Changing a nanobody against a Bacteroides transferase, one residue at a time

The target, a Bacteroides transferase or one domain of it: MGIPIIGDNCDIHPSAVIHLCHDAYVGNNTTVGNALFEGVTEVGPYSKLDNHVHFAHNCKCGENCFITACSLLMGSTTLDNNVWLAPNAVTLNGVHVHDDGFVGAISFANKEVFEGEVVAGIPARVLRKIT

The starting nanobody: QVQLQESGGGLVQPGGSLRLSCAASGLTASRYYMSWYRQAPGKERELVATTYNPYGGRQYADSVKGRFTISRDNAKNTVSLQMNSLKPEDTAVYYCNLLTLEYYGYEDYWGQGTQVTVSS

Folding the sequences together gives this model.
């Protein structure tokens, strides 16, 4: 298991309530917000936050997520495993993106994204899904 | 340049079977959906079946569950639709679709379509 790799100029709160799991990557100028109230902010194993990501308070992602440049995850967003957020994707606070979910570039996910769904648009709508 | 080539359509009697095939050339994405859609005259195009690479999840329209099976051959980038117990209501042009997931978003590709006619 590898130590997380953190890029330059990141704003990562030093509190014990932020968990960067093994082999996580955090790109340059990315913010990982400290959890508010109760809970943790967590970046799961092998997940990659690209540059200029805002991973807000109490957000969590599972394994092998790819959160690409300039994505904004509003507070308490939950991503499961193998989730892909394309550049400038936005998730509304509290949104749950299930395994293998994909949020398109410059898209606003304001509702739950179910397993294997591809959503896009402002607000996002489902383009594809799998059971 | 991605191109899709469909084959296997035709005329068949009710209760019969057909197998559609779609081969993708020029495909370089590692995550993508290959799907079959259909469009009957005067109706909107509808999803029939889809499969996801790499994890193999599958989805079917309610009207075809139990009768149609989507399958793929990853070595040849080919998807097939086995259509059993065909009904006149299945008559439509069937289109192959490829949706690739890229770093910068997604790309959507369509075949030219193949006619399936179910008639006595």

The site spans strands and loops in the target's C-terminal half, including Trp84, Asp100, Phe102 and the stretch from Glu115 to Thr131. Residues are numbered sequentially along each chain, without an antibody scheme. Every structure and binding outcome here is computed, and none is measured. Each step makes one change to the parent sequence, the best design up to that point.

1. Is Asp108Lys a gain, a loss or neutral for binding? A predicted loss. Asp108, in the nanobody's CDR3, forms a salt bridge with the target's Arg128, and with lysine there the complex cannot be modelled reliably. Setting one positive charge against another is the likely trouble.

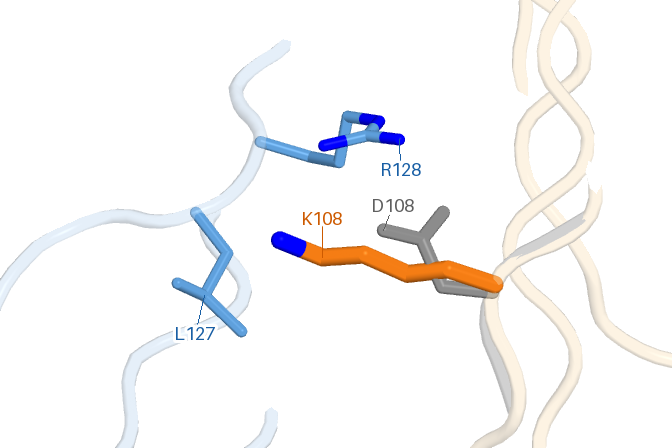
Asp108Lys laid onto the parent's pose near target Leu127 and Arg128, with the old side chain gray, the new one orange and target residues blue. These views use one predicted model apiece and draw its polar contacts as dashes; the description keeps to bonds found in a majority of the models.

2. Does Tyr55Lys come out better, worse or tied? Far better, by prediction. The CDR2 tyrosine rests against the target's Asn82 and Asp100, while lysine makes a salt bridge with Asp100, probably a better use of that acid. The nanobody's Arg31 and Tyr52 also gain hydrogen bonds to Asp100. Lys55 joins the parent sequence.

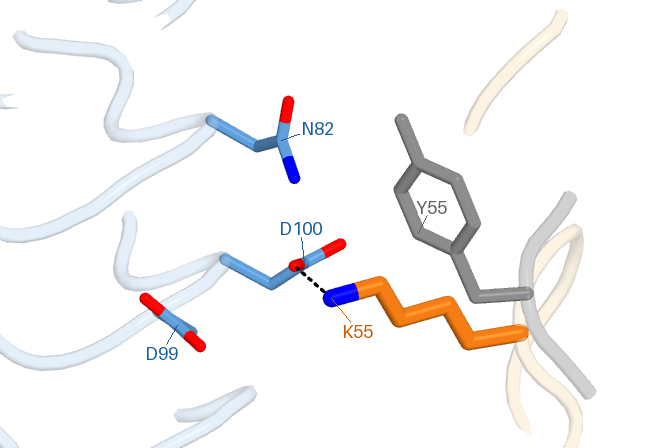
Tyr55Lys with target Asn82, Asp99 and Asp100.

3. Would binding suffer with Tyr104Phe? Yes, it is expected to weaken. This CDR3 tyrosine only grazes the target's Ala86, Pro87 and Ala105, and phenylalanine still brushes the last two. The nanobody's Tyr33 loses contact with target Ile130, but the local contacts offer little explanation.

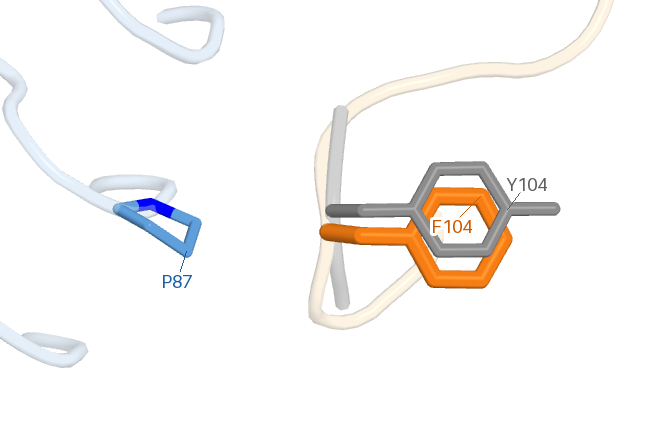
Tyr104Phe beside target Pro87.

4. What's the verdict on Arg31Asn? Very unfavourable, with much weaker predicted binding. Arg31, in CDR1, lies against the target's Trp84 and hydrogen-bonds to the backbone of its Asn82 and Asp100. The variant has no dependable placement, perhaps because asparagine is too short to reach those partners.

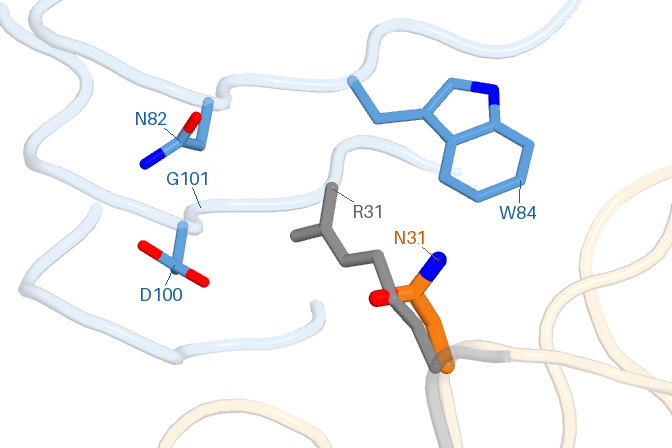
Arg31Asn laid onto the parent's pose, with target Asn82, Trp84, Asp100 and Gly101.

5. Does Gln59Tyr improve recognition of the target? Yes, predicted recognition improves. In CDR2, glutamine contacts the target's Lys129, whereas tyrosine covers both Lys129 and Ile130. A broad ring plausibly suits the hydrocarbon parts of those side chains. Tyr59 is carried forward alongside Lys55.

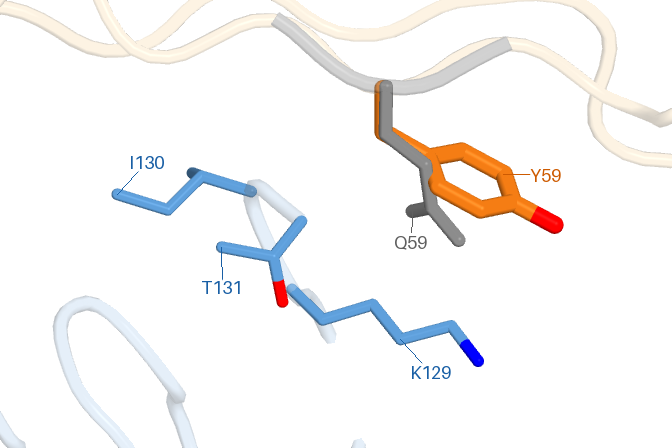
Gln59Tyr with target Lys129, Ile130 and Thr131.

6. Is Thr50Pro a gain, a loss or neutral? Neutral in the prediction. This CDR2 threonine just brushes the target's Lys129, and proline adds only a faint touch of Ile130. The nanobody's Tyr59 trades target Ile130 for Thr131, and its Tyr103 loses a hydrogen bond to target Asp50, at no evident net cost. Threonine stays.

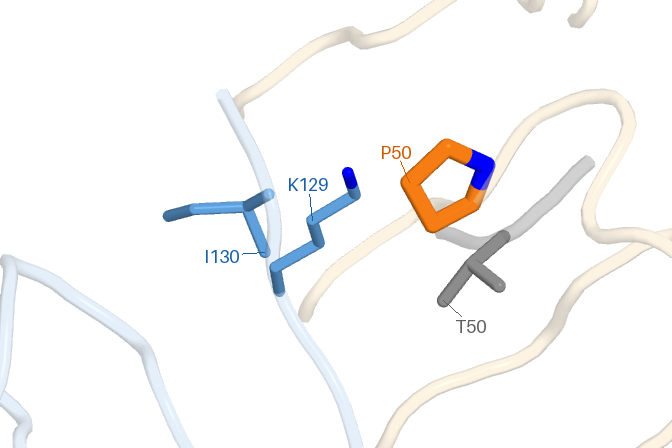
Thr50Pro near target Lys129 and Ile130.

7. Better, worse or a tie for Tyr103Phe? A computed tie. Tyr103, in CDR3, hydrogen-bonds to the target's Asp50 and contacts its Phe66, Thr68 and Pro87; phenylalanine keeps only Thr68. Either those contacts matter little or gains elsewhere offset them, such as a salt bridge from the nanobody's Lys55 to target Asp99. The parent sequence is unchanged.

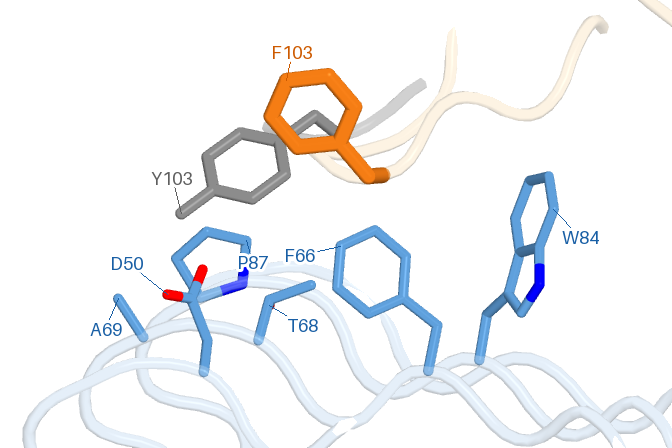
Tyr103Phe with target Asp50, Phe66, Thr68, Trp84 and Pro87.

8. Would Arg31Trp hurt binding? Yes, predicted binding suffers badly. Tryptophan still meets the target's Trp84 but lacks arginine's hydrogen bond to the Asn82 backbone, and the nanobody's Tyr52 loses its bond to target Asp100. Aromatic contact alone seems a poor substitute for a long hydrogen-bond donor.

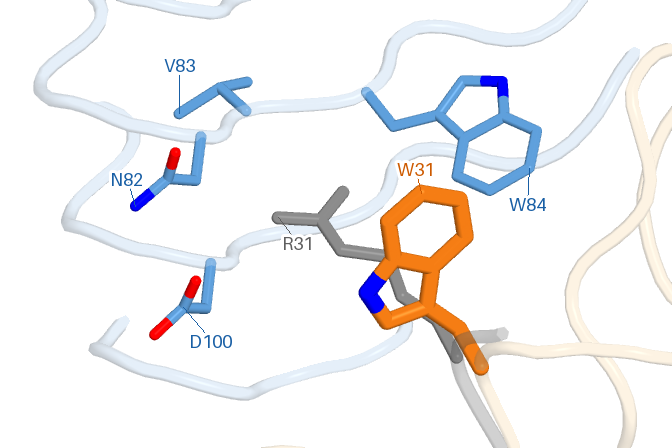
Arg31Trp with target Asn82, Trp84 and Asp100.

9. What's the verdict on Thr50Ile? Neutral, with modelled binding about the same. Isoleucine reaches the target's Arg128, where threonine only skims Lys129, yet the added contact brings no clear benefit. Together with the proline result, this suggests a tolerant position. Threonine is retained.

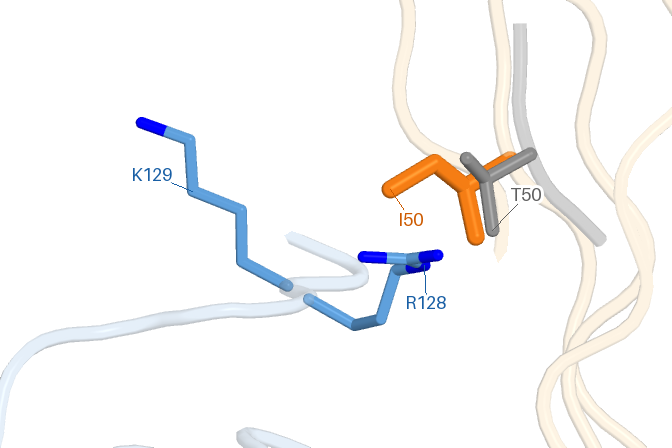
Thr50Ile beside target Arg128 and Lys129.

10. Does Leu99Asn improve recognition? No, it is predicted to worsen sharply. Leu99, in CDR3, sits against the target's Arg128, and the asparagine variant yields no trustworthy complex. Arginine has a hydrocarbon stem below its charged tip, which probably favours leucine over a polar amide.

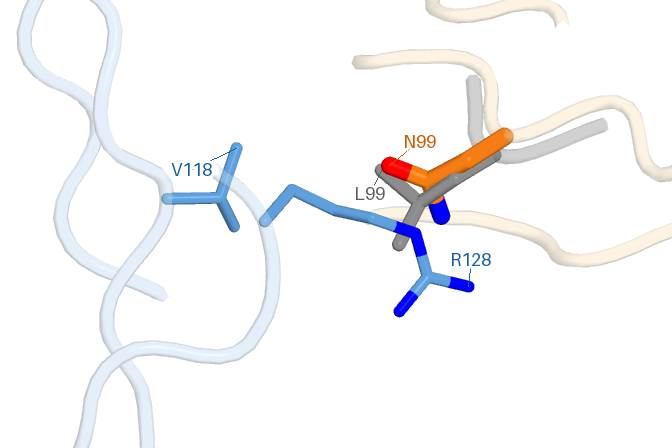
Leu99Asn with target Val118 and Arg128.

11. Gain, loss or neutral for Tyr59Pro? A computed loss. Proline keeps contact with the target's Ile130 but gives up Lys129, and the bond from the nanobody's Tyr103 to target Asp50 disappears. As with glutamine, covering just one of the two neighbours appears less effective, and proline may also strain the backbone.

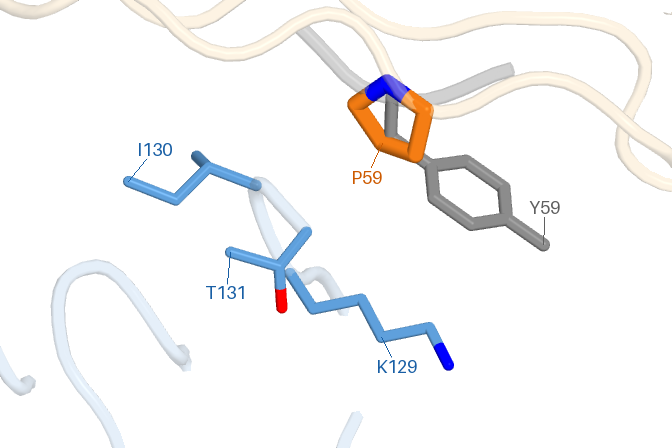
Tyr59Pro with target Lys129, Ile130 and Thr131.

12. Is Tyr33Ala better, worse or a tie? Far worse, according to the prediction. This CDR1 tyrosine hydrogen-bonds to the backbone of the target's Gly116 and nestles against its Val118, Arg128 and Ile130. A methyl group can hardly do either job, which may be why no convincing binding arrangement emerges.

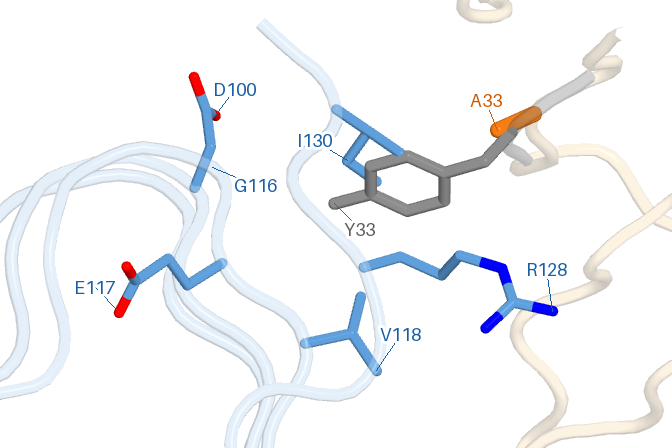
Tyr33Ala with target Gly116, Val118, Arg128 and Ile130.

13. If Leu101Tyr were made, would binding suffer? Yes, severely in the prediction. Leu101, in CDR3, fits against the target's Trp84 and Phe102, while tyrosine leaves the nanobody's position uncertain. Aromatic neighbours might seem to invite another ring, but the space may be too tight for one.

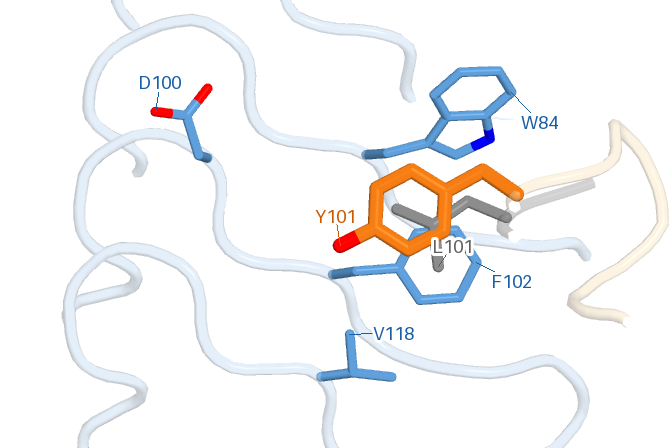
Leu101Tyr with target Trp84, Phe102 and Val118.

14. What's the verdict on Tyr104Arg? Neutral, as computed binding hardly moves. Arginine skims the same target residues as tyrosine: Ala86, Pro87 and Ala105. The nanobody's Tyr106 gains contact with target Ala120, and its Tyr103 loses the bond to target Asp50. Position 104 looks peripheral enough to accept a charge, though the change is not kept.

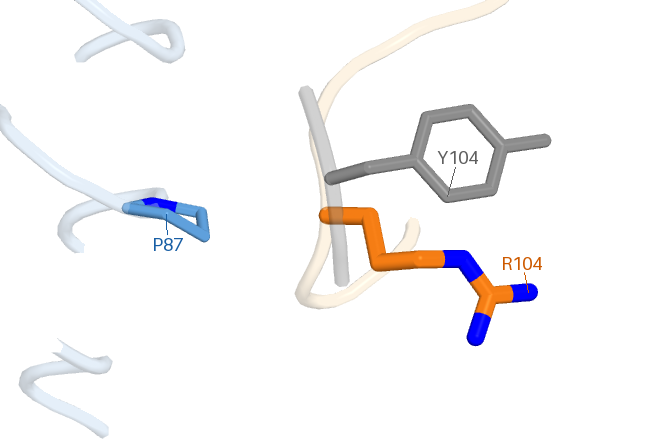
Tyr104Arg beside target Pro87.

15. Does Arg31His improve recognition? No, modelled recognition worsens, though less than with asparagine or tryptophan. Histidine keeps contact with the target's Trp84 but misses its Asn82 backbone, and the nanobody's Tyr52 again loses its bond to target Asp100. Arginine's reach and charge seem hard to replace.

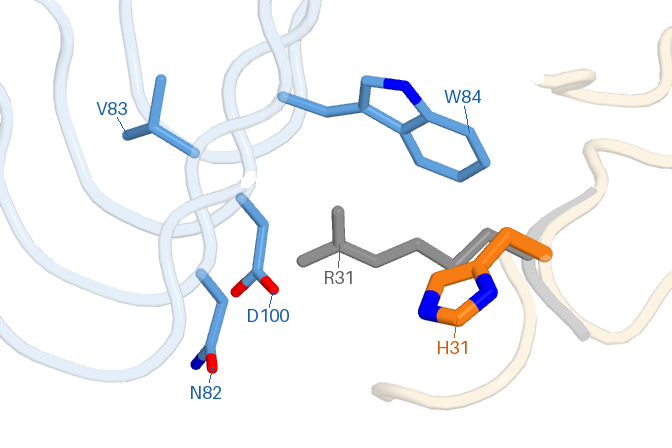
Arg31His with target Asn82, Trp84 and Asp100.

16. Is Tyr104Phe a gain, a loss or neutral now that the parent sequence carries Tyr59? Predicted to be neutral. Once more, removing the hydroxyl costs only a glancing contact with the target's Ala86. The loss in step 3 may therefore depend on the background or reflect variation between predictions. Tyrosine stays.

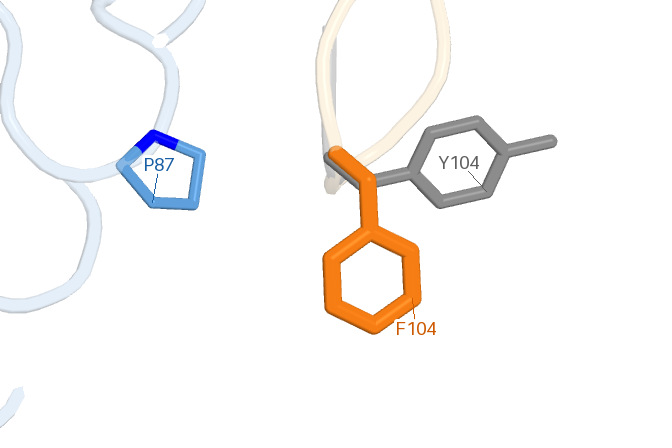
Tyr104Phe in the Tyr59 background, beside target Pro87.

17. Better, worse or tied for Pro54Arg? Better, by prediction. This CDR2 proline has no consistent contact, whereas arginine forms a salt bridge with the target's Asp100. The nanobody's Lys55 gives up its own bridge there and gains contacts with target Glu115 and Ile130. Two positive side chains apparently engage more of this acidic surface than one. Arg54 enters the parent sequence.

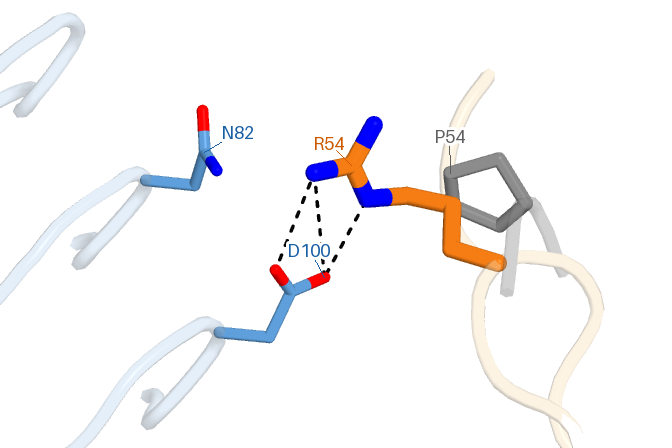
Pro54Arg with target Asn82 and Asp100.

18. Would binding suffer with Tyr33Gln? Yes, a large drop is predicted. Glutamine preserves the hydrogen bond to the target's Gly116 backbone but loses the ring's contacts with Val118, Arg128 and Ile130. The nanobody's Tyr52 also loses its bond to target Asp100, and its Lys55 and Arg58 let go of Ile130. With alanine faring poorly too, the ring's packing looks central.

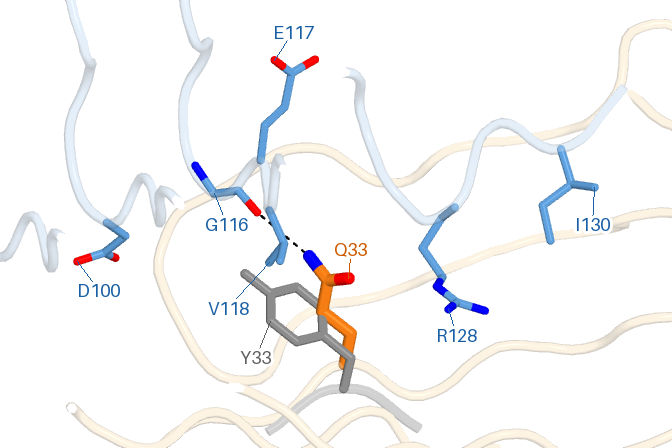
Tyr33Gln with target Gly116, Val118, Arg128 and Ile130.

The best design combines Pro54Arg, Tyr55Lys and Gln59Tyr, all in CDR2. It is predicted to bind far better than the starting nanobody, with a confidently modelled interface.

Its sequence: QVQLQESGGGLVQPGGSLRLSCAASGLTASRYYMSWYRQAPGKERELVATTYNRKGGRYYADSVKGRFTISRDNAKNTVSLQMNSLKPEDTAVYYCNLLTLEYYGYEDYWGQGTQVTVSS

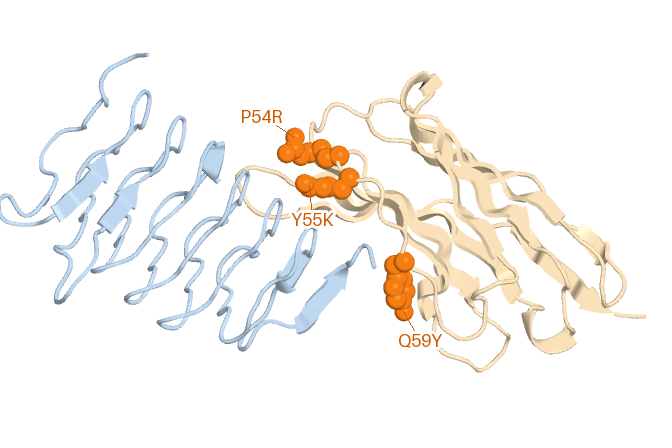
The final complex, with the target pale blue, the nanobody pale orange and the side chains that differ from the start as orange spheres.

So what does this target want? The predictions favour positive charge facing its acidic loops: in the final model, the nanobody's Arg54 pairs with target Asp100 and its Lys55 with target Glu115. They also favour arginine at nanobody position 31, long enough to lie against target Trp84 and hydrogen-bond to the Asn82 backbone.

Around the target's Arg128, they favour an acid at nanobody position 108 and leucine at 99, with the nanobody's Tyr37 and Asn97 supplying hydrogen bonds that no step tests. The nanobody's Tyr33 and Tyr59 cover the target's nonpolar surface around Val118 and Ile130, and its Leu101 fits beside target Trp84 and Phe102.

The changes to avoid are reversing the charge at nanobody position 108, replacing Arg31, removing the rings at 33 or 59, making 99 polar or enlarging 101 to tyrosine. Positions 50, 103 and, less consistently, 104 tolerate the changes tried, but none of those offers a predicted gain.